# Fitting a minibinder to an arginine-rich surface of a YlxR family protein

The target was a YlxR family protein from Actinomycetes: MSGRTHGGACPERMCVGCRERAAKSDLLRIVRIGDECVPDDRGTLPGRGAYVHPAVVCLDQAVRRRAFSRALRSEGPLDTAALRLRVQRAAEQDE

The starting binder was an 85-residue miniprotein: MSKLTKKLMKKILKVIDKLIQKTKNPRINDFLIMMWGKILDVKSDKEFMARYGKLAKMSDKELEKFFKKEGLKYAKKYPNEPDDQ

Co-folded model of the target and the binder:
Amino acid sequence: MSGRTHGGACPERMCVGCRERAAKSDLLRIVRIGDECVPDDRGTLPGRGAYVHPAVVCLDQAVRRRAFSRALRSEGPLDTAALRLRVQRAAEQDE
Amino acid sequence: MSKLTKKLMKKILKVIDKLIQKTKNPRINDFLIMMWGKILDVKSDKEFMARYGKLAKMSDKELEKFFKKEGLKYAKKYPNEPDDQ
Repeated sequence: MSGRTHGGACPERMCVGCRERAAKSDLLRIVRIGDECVPDDRGTLPGRGAYVHPAVVCLDQAVRRRAFSRALRSEGPLDTAALRLRVQRAAEQDE
Repeated sequence: MSKLTKKLMKKILKVIDKLIQKTKNPRINDFLIMMWGKILDVKSDKEFMARYGKLAKMSDKELEKFFKKEGLKYAKKYPNEPDDQ
């Protein structure tokens, strides 16, 4: 099935780690559930999303800068353990 | 970086954080996060004053007006899409 919807290119989002725009399909979507950053590989979870390259360098920058809390409107720190495991799996499998 | 420059930087960053909490537009939010990161990443007094010296002289109200205006410009360049949730 082709990925085109209408004459436009794929939607772009900003990676909250490196702060570069990229095609939405190249980025990992994250939603907040409670106080946890939950990776949303299929893009189907409801709510506000944040986007990050599935790369350790971008994840580390986002965590260091508390970018997920800002993007996902959290008043306190968010648990990124599941997100880190997901990103680490991606880095190990596809160099 | 000097204590004075760090204090000026923190003042600007606090204004940006306030706006992040208020904005409902995801593209303006992206812009604010981008600016927050760019300002925080500056490591020298000389670079900070060269890039952000005008902002460092602004009051909190002037900073809010500036970032709101620039955020709207960014959002016009990168508008929301139908499946933004």

The site was strongly basic. Binder helix 1 and the following loop lay against target Arg70 and Arg73, while helix 2 crossed target Met14 and Ala71 and reached Arg19 and Arg65. The binder's acidic tail ran past target Arg13 and Lys24.

All structures and binding effects described here were predicted by computation, not observed in experiments. Each design was built on the best one so far, called the template, and compared with it.

## Helix 2 and the flanking loops

The first design combined D30M and D84E, and was predicted to bind far more weakly than the template. Binder Asp30 had rested against target Met14, and Asp84 in the tail had formed a salt bridge with target Arg13. The variant could not be placed reliably on the target. Glutamate kept the tail's charge whereas methionine removed an acid from helix 2, making D30M the likelier cause, though the pair did not separate their effects.

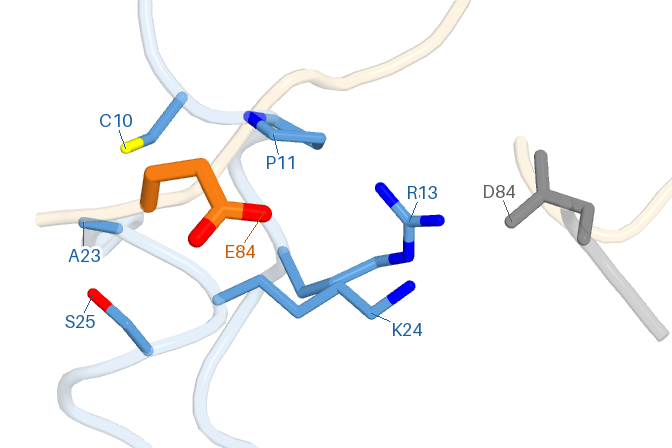
D84E laid onto the template's pose near target Pro11, Arg13 and Lys24, with the old side chain in gray, the new one in orange and target residues in blue. Throughout, dashed lines are the polar contacts of just the one model drawn; the text follows the consensus of the predictions, so the two can differ.

The predicted outcome of N29Y was a loss of binding. Binder Asn29, in helix 2, had only grazed target Arg48, Arg70 and Ala71, and with tyrosine no dependable arrangement emerged. Light contact need not mean spare room, and the ring may have been too bulky. The starting design remained the template.

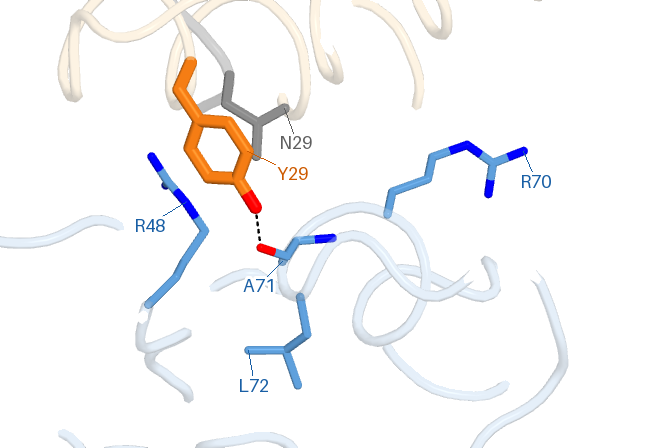
N29Y beside target Arg48, Arg70 and Ala71.

Following T23I and D60K, computed affinity stayed about level with the template's. Binder Thr23, in the loop after helix 1, had made a backbone hydrogen bond to target Arg73, whereas Ile23 held no lasting contact. New hydrogen bonds may have compensated: a backbone bond between binder Gln21 and target Arg73, and a bond between binder Asn29 and target Arg48. Position 60 in helix 4 engaged the target with neither charge. Neither substitution was kept.

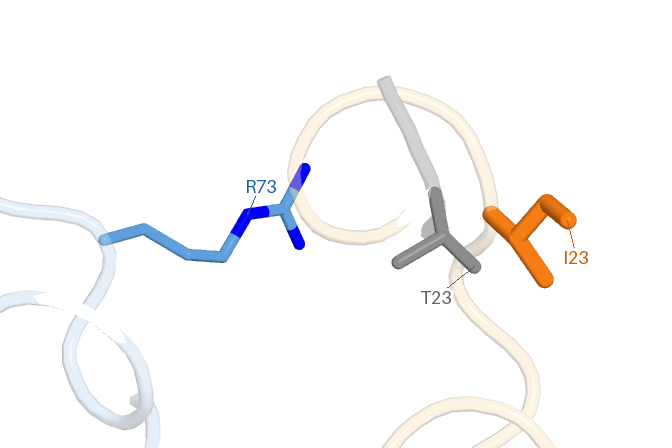
T23I near target Arg73.

In the modelled complex, the design carrying N29W and D84W bound less favorably than the template and was set aside. Its position on the target was uncertain. Tryptophan could have crowded the spot where Asn29 had brushed the target, while in the tail it could not replace Asp84's salt bridge to target Arg13. Either change could have been responsible.

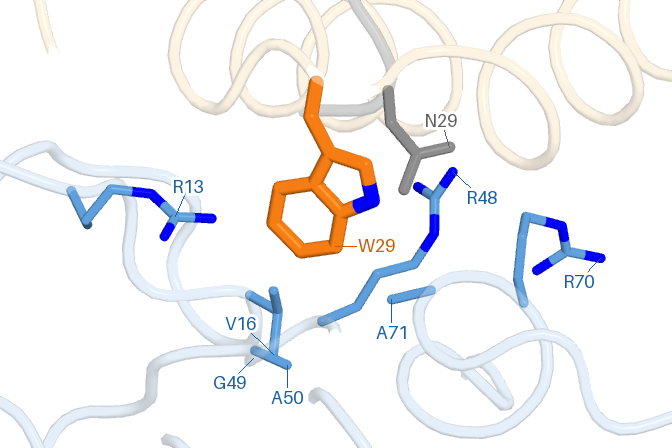
N29W among target residues including Arg48, Arg70 and Ala71.

Against the template, N29S with W36Y was predicted to bind better. Binder Ser29 formed a hydrogen bond to target Arg48, where asparagine had made only a glancing contact. Further along helix 2, Trp36 had leaned on target Arg65 and Arg70; Tyr36 gave up Arg65 but both packed against Arg70 and hydrogen-bonded to it. Smaller, hydroxyl-bearing side chains plausibly suited these arginines, although neither substitution could be credited alone. This design became the template.

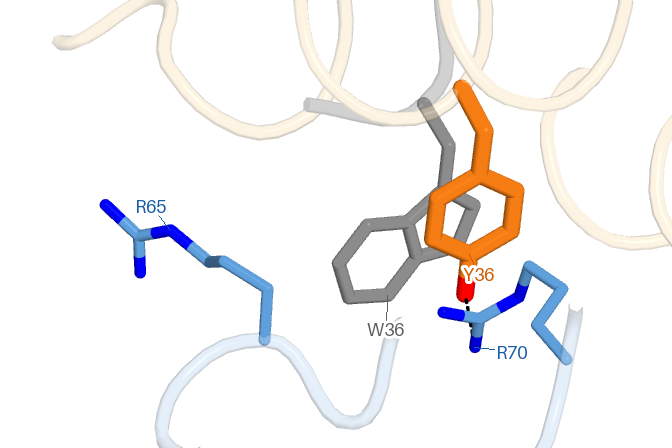
W36Y with target Arg65 and Arg70.

The I33L design and the new template were expected to bind about equally. Binder Ile33, in helix 2, had nestled against target Met14 and Ala71, while leucine touched Arg70 and Ala71. Trading one packing partner for another apparently cost little when size and hydrophobicity were preserved. Ile33 was retained.

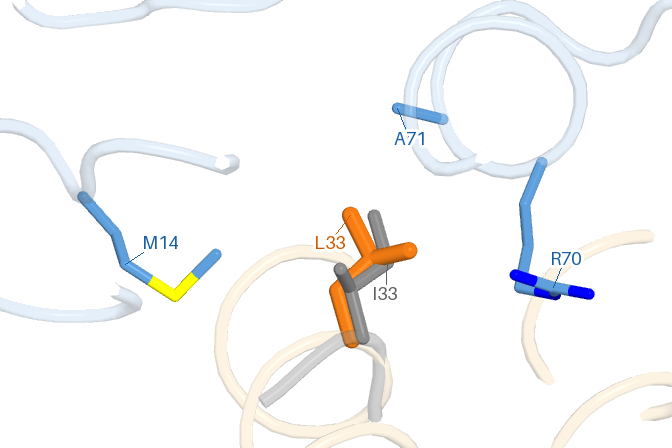
I33L with target Met14, Arg70 and Ala71.

## Helix 1, helix 2 and the C-terminal region

D17N together with K77Y brought a large predicted loss of binding, and both were dropped. Binder Asp17, in helix 1, had formed a salt bridge with target Arg70, while Lys77 in helix 4 had no stable partner on the target. The variant gave no trustworthy complex. Since asparagine resembles aspartate in shape but lacks its charge, the missing salt bridge was the simplest explanation, though an effect of Tyr77 could not be excluded.

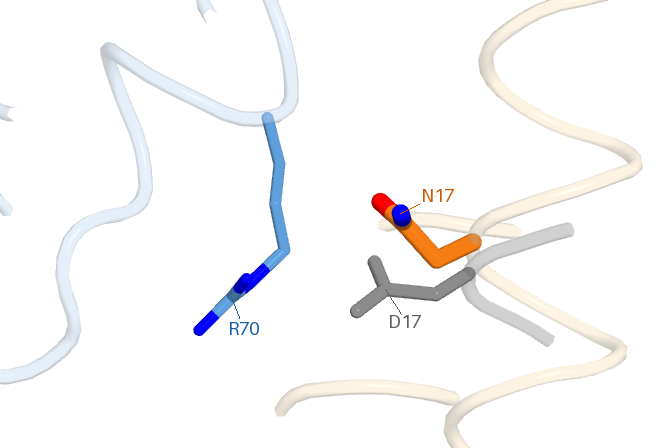
D17N near target Arg70.

Modelled affinity was essentially maintained after S29G and D84E, and the template stood. Binder Gly29 lost serine's hydrogen bond to target Arg48, while Glu84 preserved the salt bridge to target Arg13. This suggested that smallness mattered more at position 29 than the hydrogen bond. It also strengthened the suspicion that D30M had caused the first design's decline.

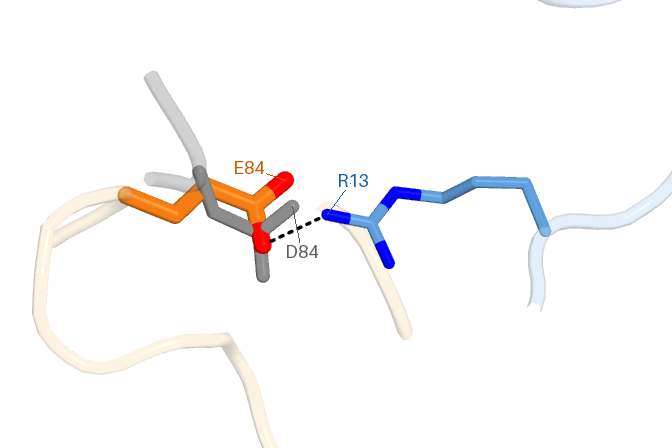
D84E with target Arg13.

In simulations, the design with I20Y and Y78F bound far less favorably than the template. Binder Ile20, in helix 1, had packed against target Arg70 and made a backbone hydrogen bond to Arg73, and binder Tyr78 had lain against target Arg21. No convincing binding geometry remained. A ring at position 20 may have displaced the helix, or the hydroxyl at position 78 may have mattered. Neither change was carried forward.

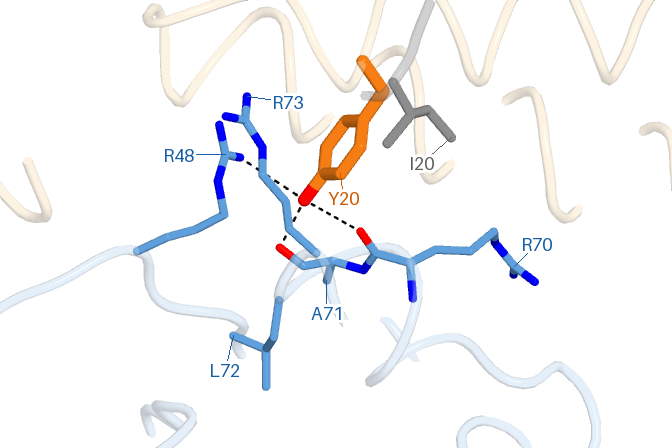
I20Y near target Arg48, Arg70, Ala71 and Arg73.

On its own, I20K was predicted to bind much worse than the template. Lysine put a positive charge where isoleucine had offered a nonpolar surface to target Arg70, and the binder no longer settled clearly on the site. Repulsion was a reasonable inference. Taken with the previous design, this suggested that position 20 suited a compact hydrophobic side chain, and Ile20 stayed.

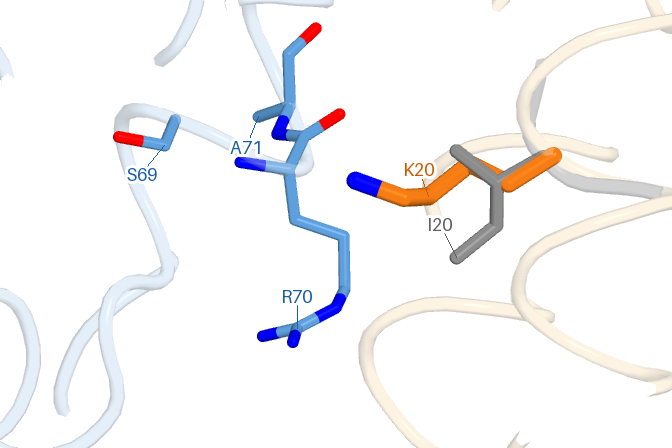
I20K laid onto the template's pose beside target Ser69, Arg70 and Ala71.

The design pairing K22L with T23K was computed to bind far more weakly than the template and was discarded. Binder Lys22 had only skimmed target Arg73, while Thr23 in this template made backbone hydrogen bonds to target Arg48 and Arg73. The new contacts could not be assigned with confidence. Lysine at position 23 may have been repelled by those arginines, but Leu22 could also have contributed.

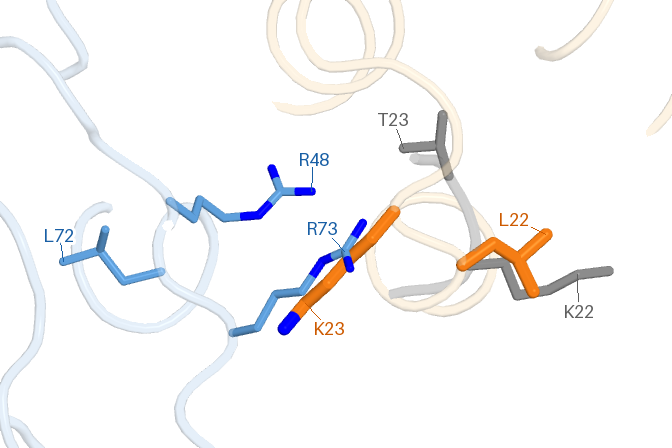
T23K and K22L laid onto the template's pose near target Arg48, Leu72 and Arg73.

The modelled outcome of L40F with Y78L was a large loss of binding, leaving the template unchanged. Binder Leu40, in helix 2, had made marginal contact with target Arg65, and Tyr78 had packed against target Arg21. The variant had no well-defined placement. Both designs that replaced Tyr78 fared badly, consistent with tyrosine suiting that arginine, but each carried another substitution that added bulk elsewhere.

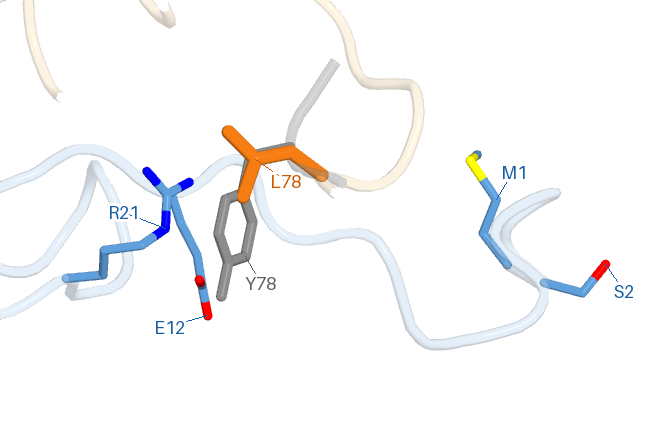
Y78L with target residues including Glu12 and Arg21.

## The acidic tail and the ends of helix 2

Following E81D, predicted affinity rose above the template's. In the template, binder Glu81 had rested on target Pro11; Asp81 instead formed a salt bridge with target Arg13, while binder Asp83 lost its own bridge to that arginine. The shorter side chain may have positioned its carboxylate better, although this exchange of partners did not fully explain the gain. The design became the template.

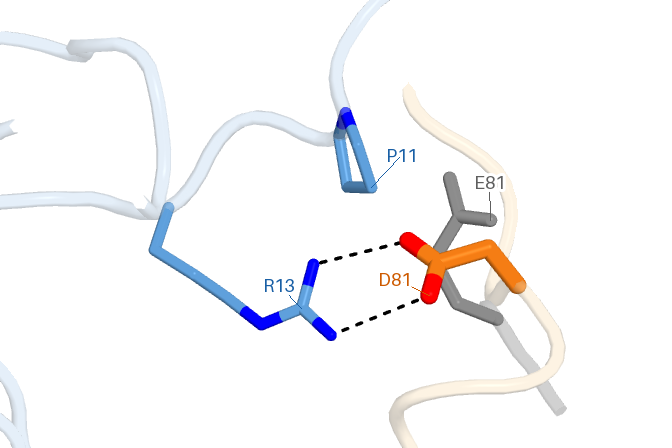
E81D with target Pro11 and Arg13.

In the computed complex, V42A bound about as favorably as the template. Binder position 42, in the loop after helix 2, made no persistent target contact as either valine or alanine, so trimming it presumably left the interface undisturbed. Val42 was kept.

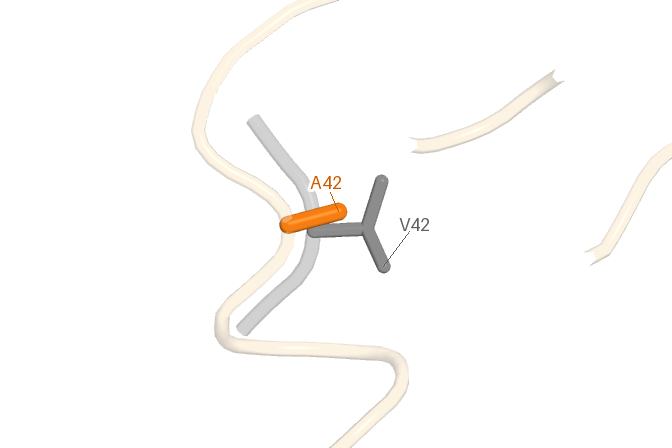
V42A, with no target residue close enough to be drawn.

Versus the template, D30L with D81I was predicted to bind far worse, and was rejected. Binder Asp30 had sat against target Met14, and Asp81 had paired with target Arg13. With both acids replaced by hydrophobic residues, no reliable complex formed in the model. Losing negative charge beside so basic a surface probably outweighed any packing that leucine could offer Met14.

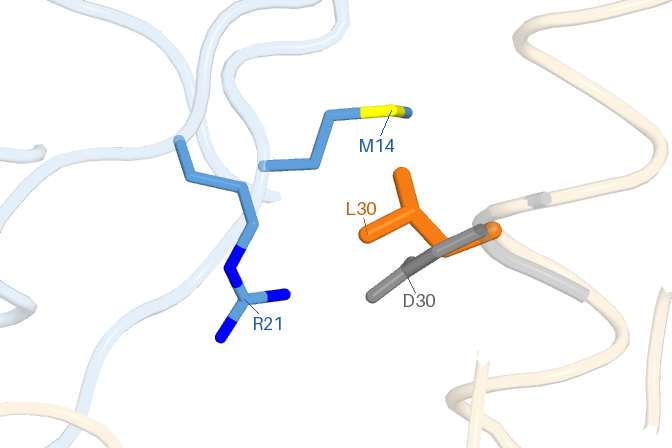
D30L laid onto the template's pose near target Met14 and Arg21.

The design with T23V and D30E was predicted to bind more tightly than the template, and both substitutions were kept. Binder Val23 preserved the backbone hydrogen bond to target Arg73. Glu30 still packed against target Met14, but also hydrogen-bonded to its backbone, lay against target Arg13 and formed a salt bridge with target Arg21. Glutamate's extra methylene apparently let the acid reach partners that aspartate could not. The contacts pointed toward D30E, although it was never tested alone.

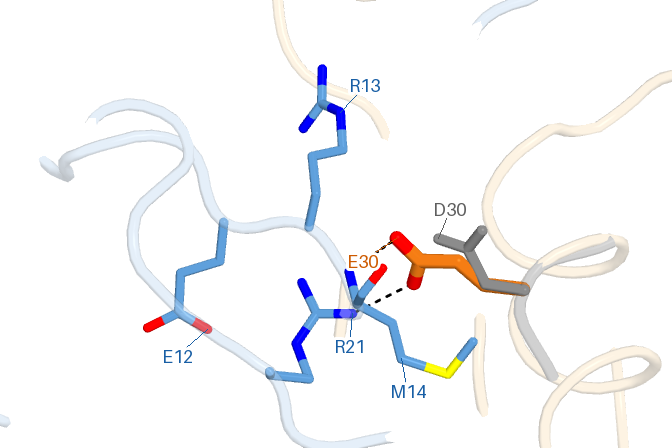
D30E with target Glu12, Arg13, Met14 and Arg21.

## The interface as a whole

That design was the best overall, with far better predicted binding than the start. It carried T23V, N29S, D30E, W36Y and E81D.

Its sequence was: MSKLTKKLMKKILKVIDKLIQKVKNPRISEFLIMMYGKILDVKSDKEFMARYGKLAKMSDKELEKFFKKEGLKYAKKYPNDPDDQ

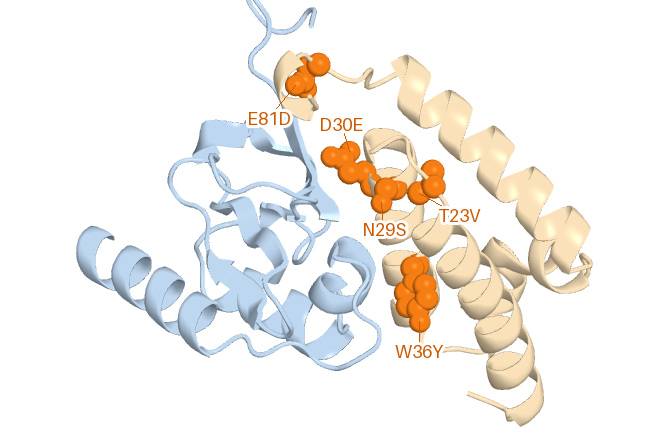
The final complex, with the target in pale blue, the binder in pale orange and the side chains that differ from the start as orange spheres.

The predictions favored a binder that met the target's basic residues with well-placed acids. Binder Asp17 paired with target Arg70, Glu30 with Arg21, and Asp81 and Asp84 with Arg13. The preferred length seemed local: longer at position 30, shorter at 81, and either at 84. Binder Asp41 also bridged to target Arg19 and Arg65, and binder Asp83 to target Lys24, though neither was varied.

Between these charges, the favored designs carried aliphatic side chains at binder positions 20, 33 and 40, a small residue at 29, an uncharged one at 23, and tyrosines at 36 and 78 against target Arg70 and Arg21. The predictions argued against aromatic bulk at 29 and lysine at 20. Less certainly, because the substitutions came in pairs, they also disfavored a ring at 20, lysine at 23, replacing Tyr78, and removing the acids that faced the target's arginines.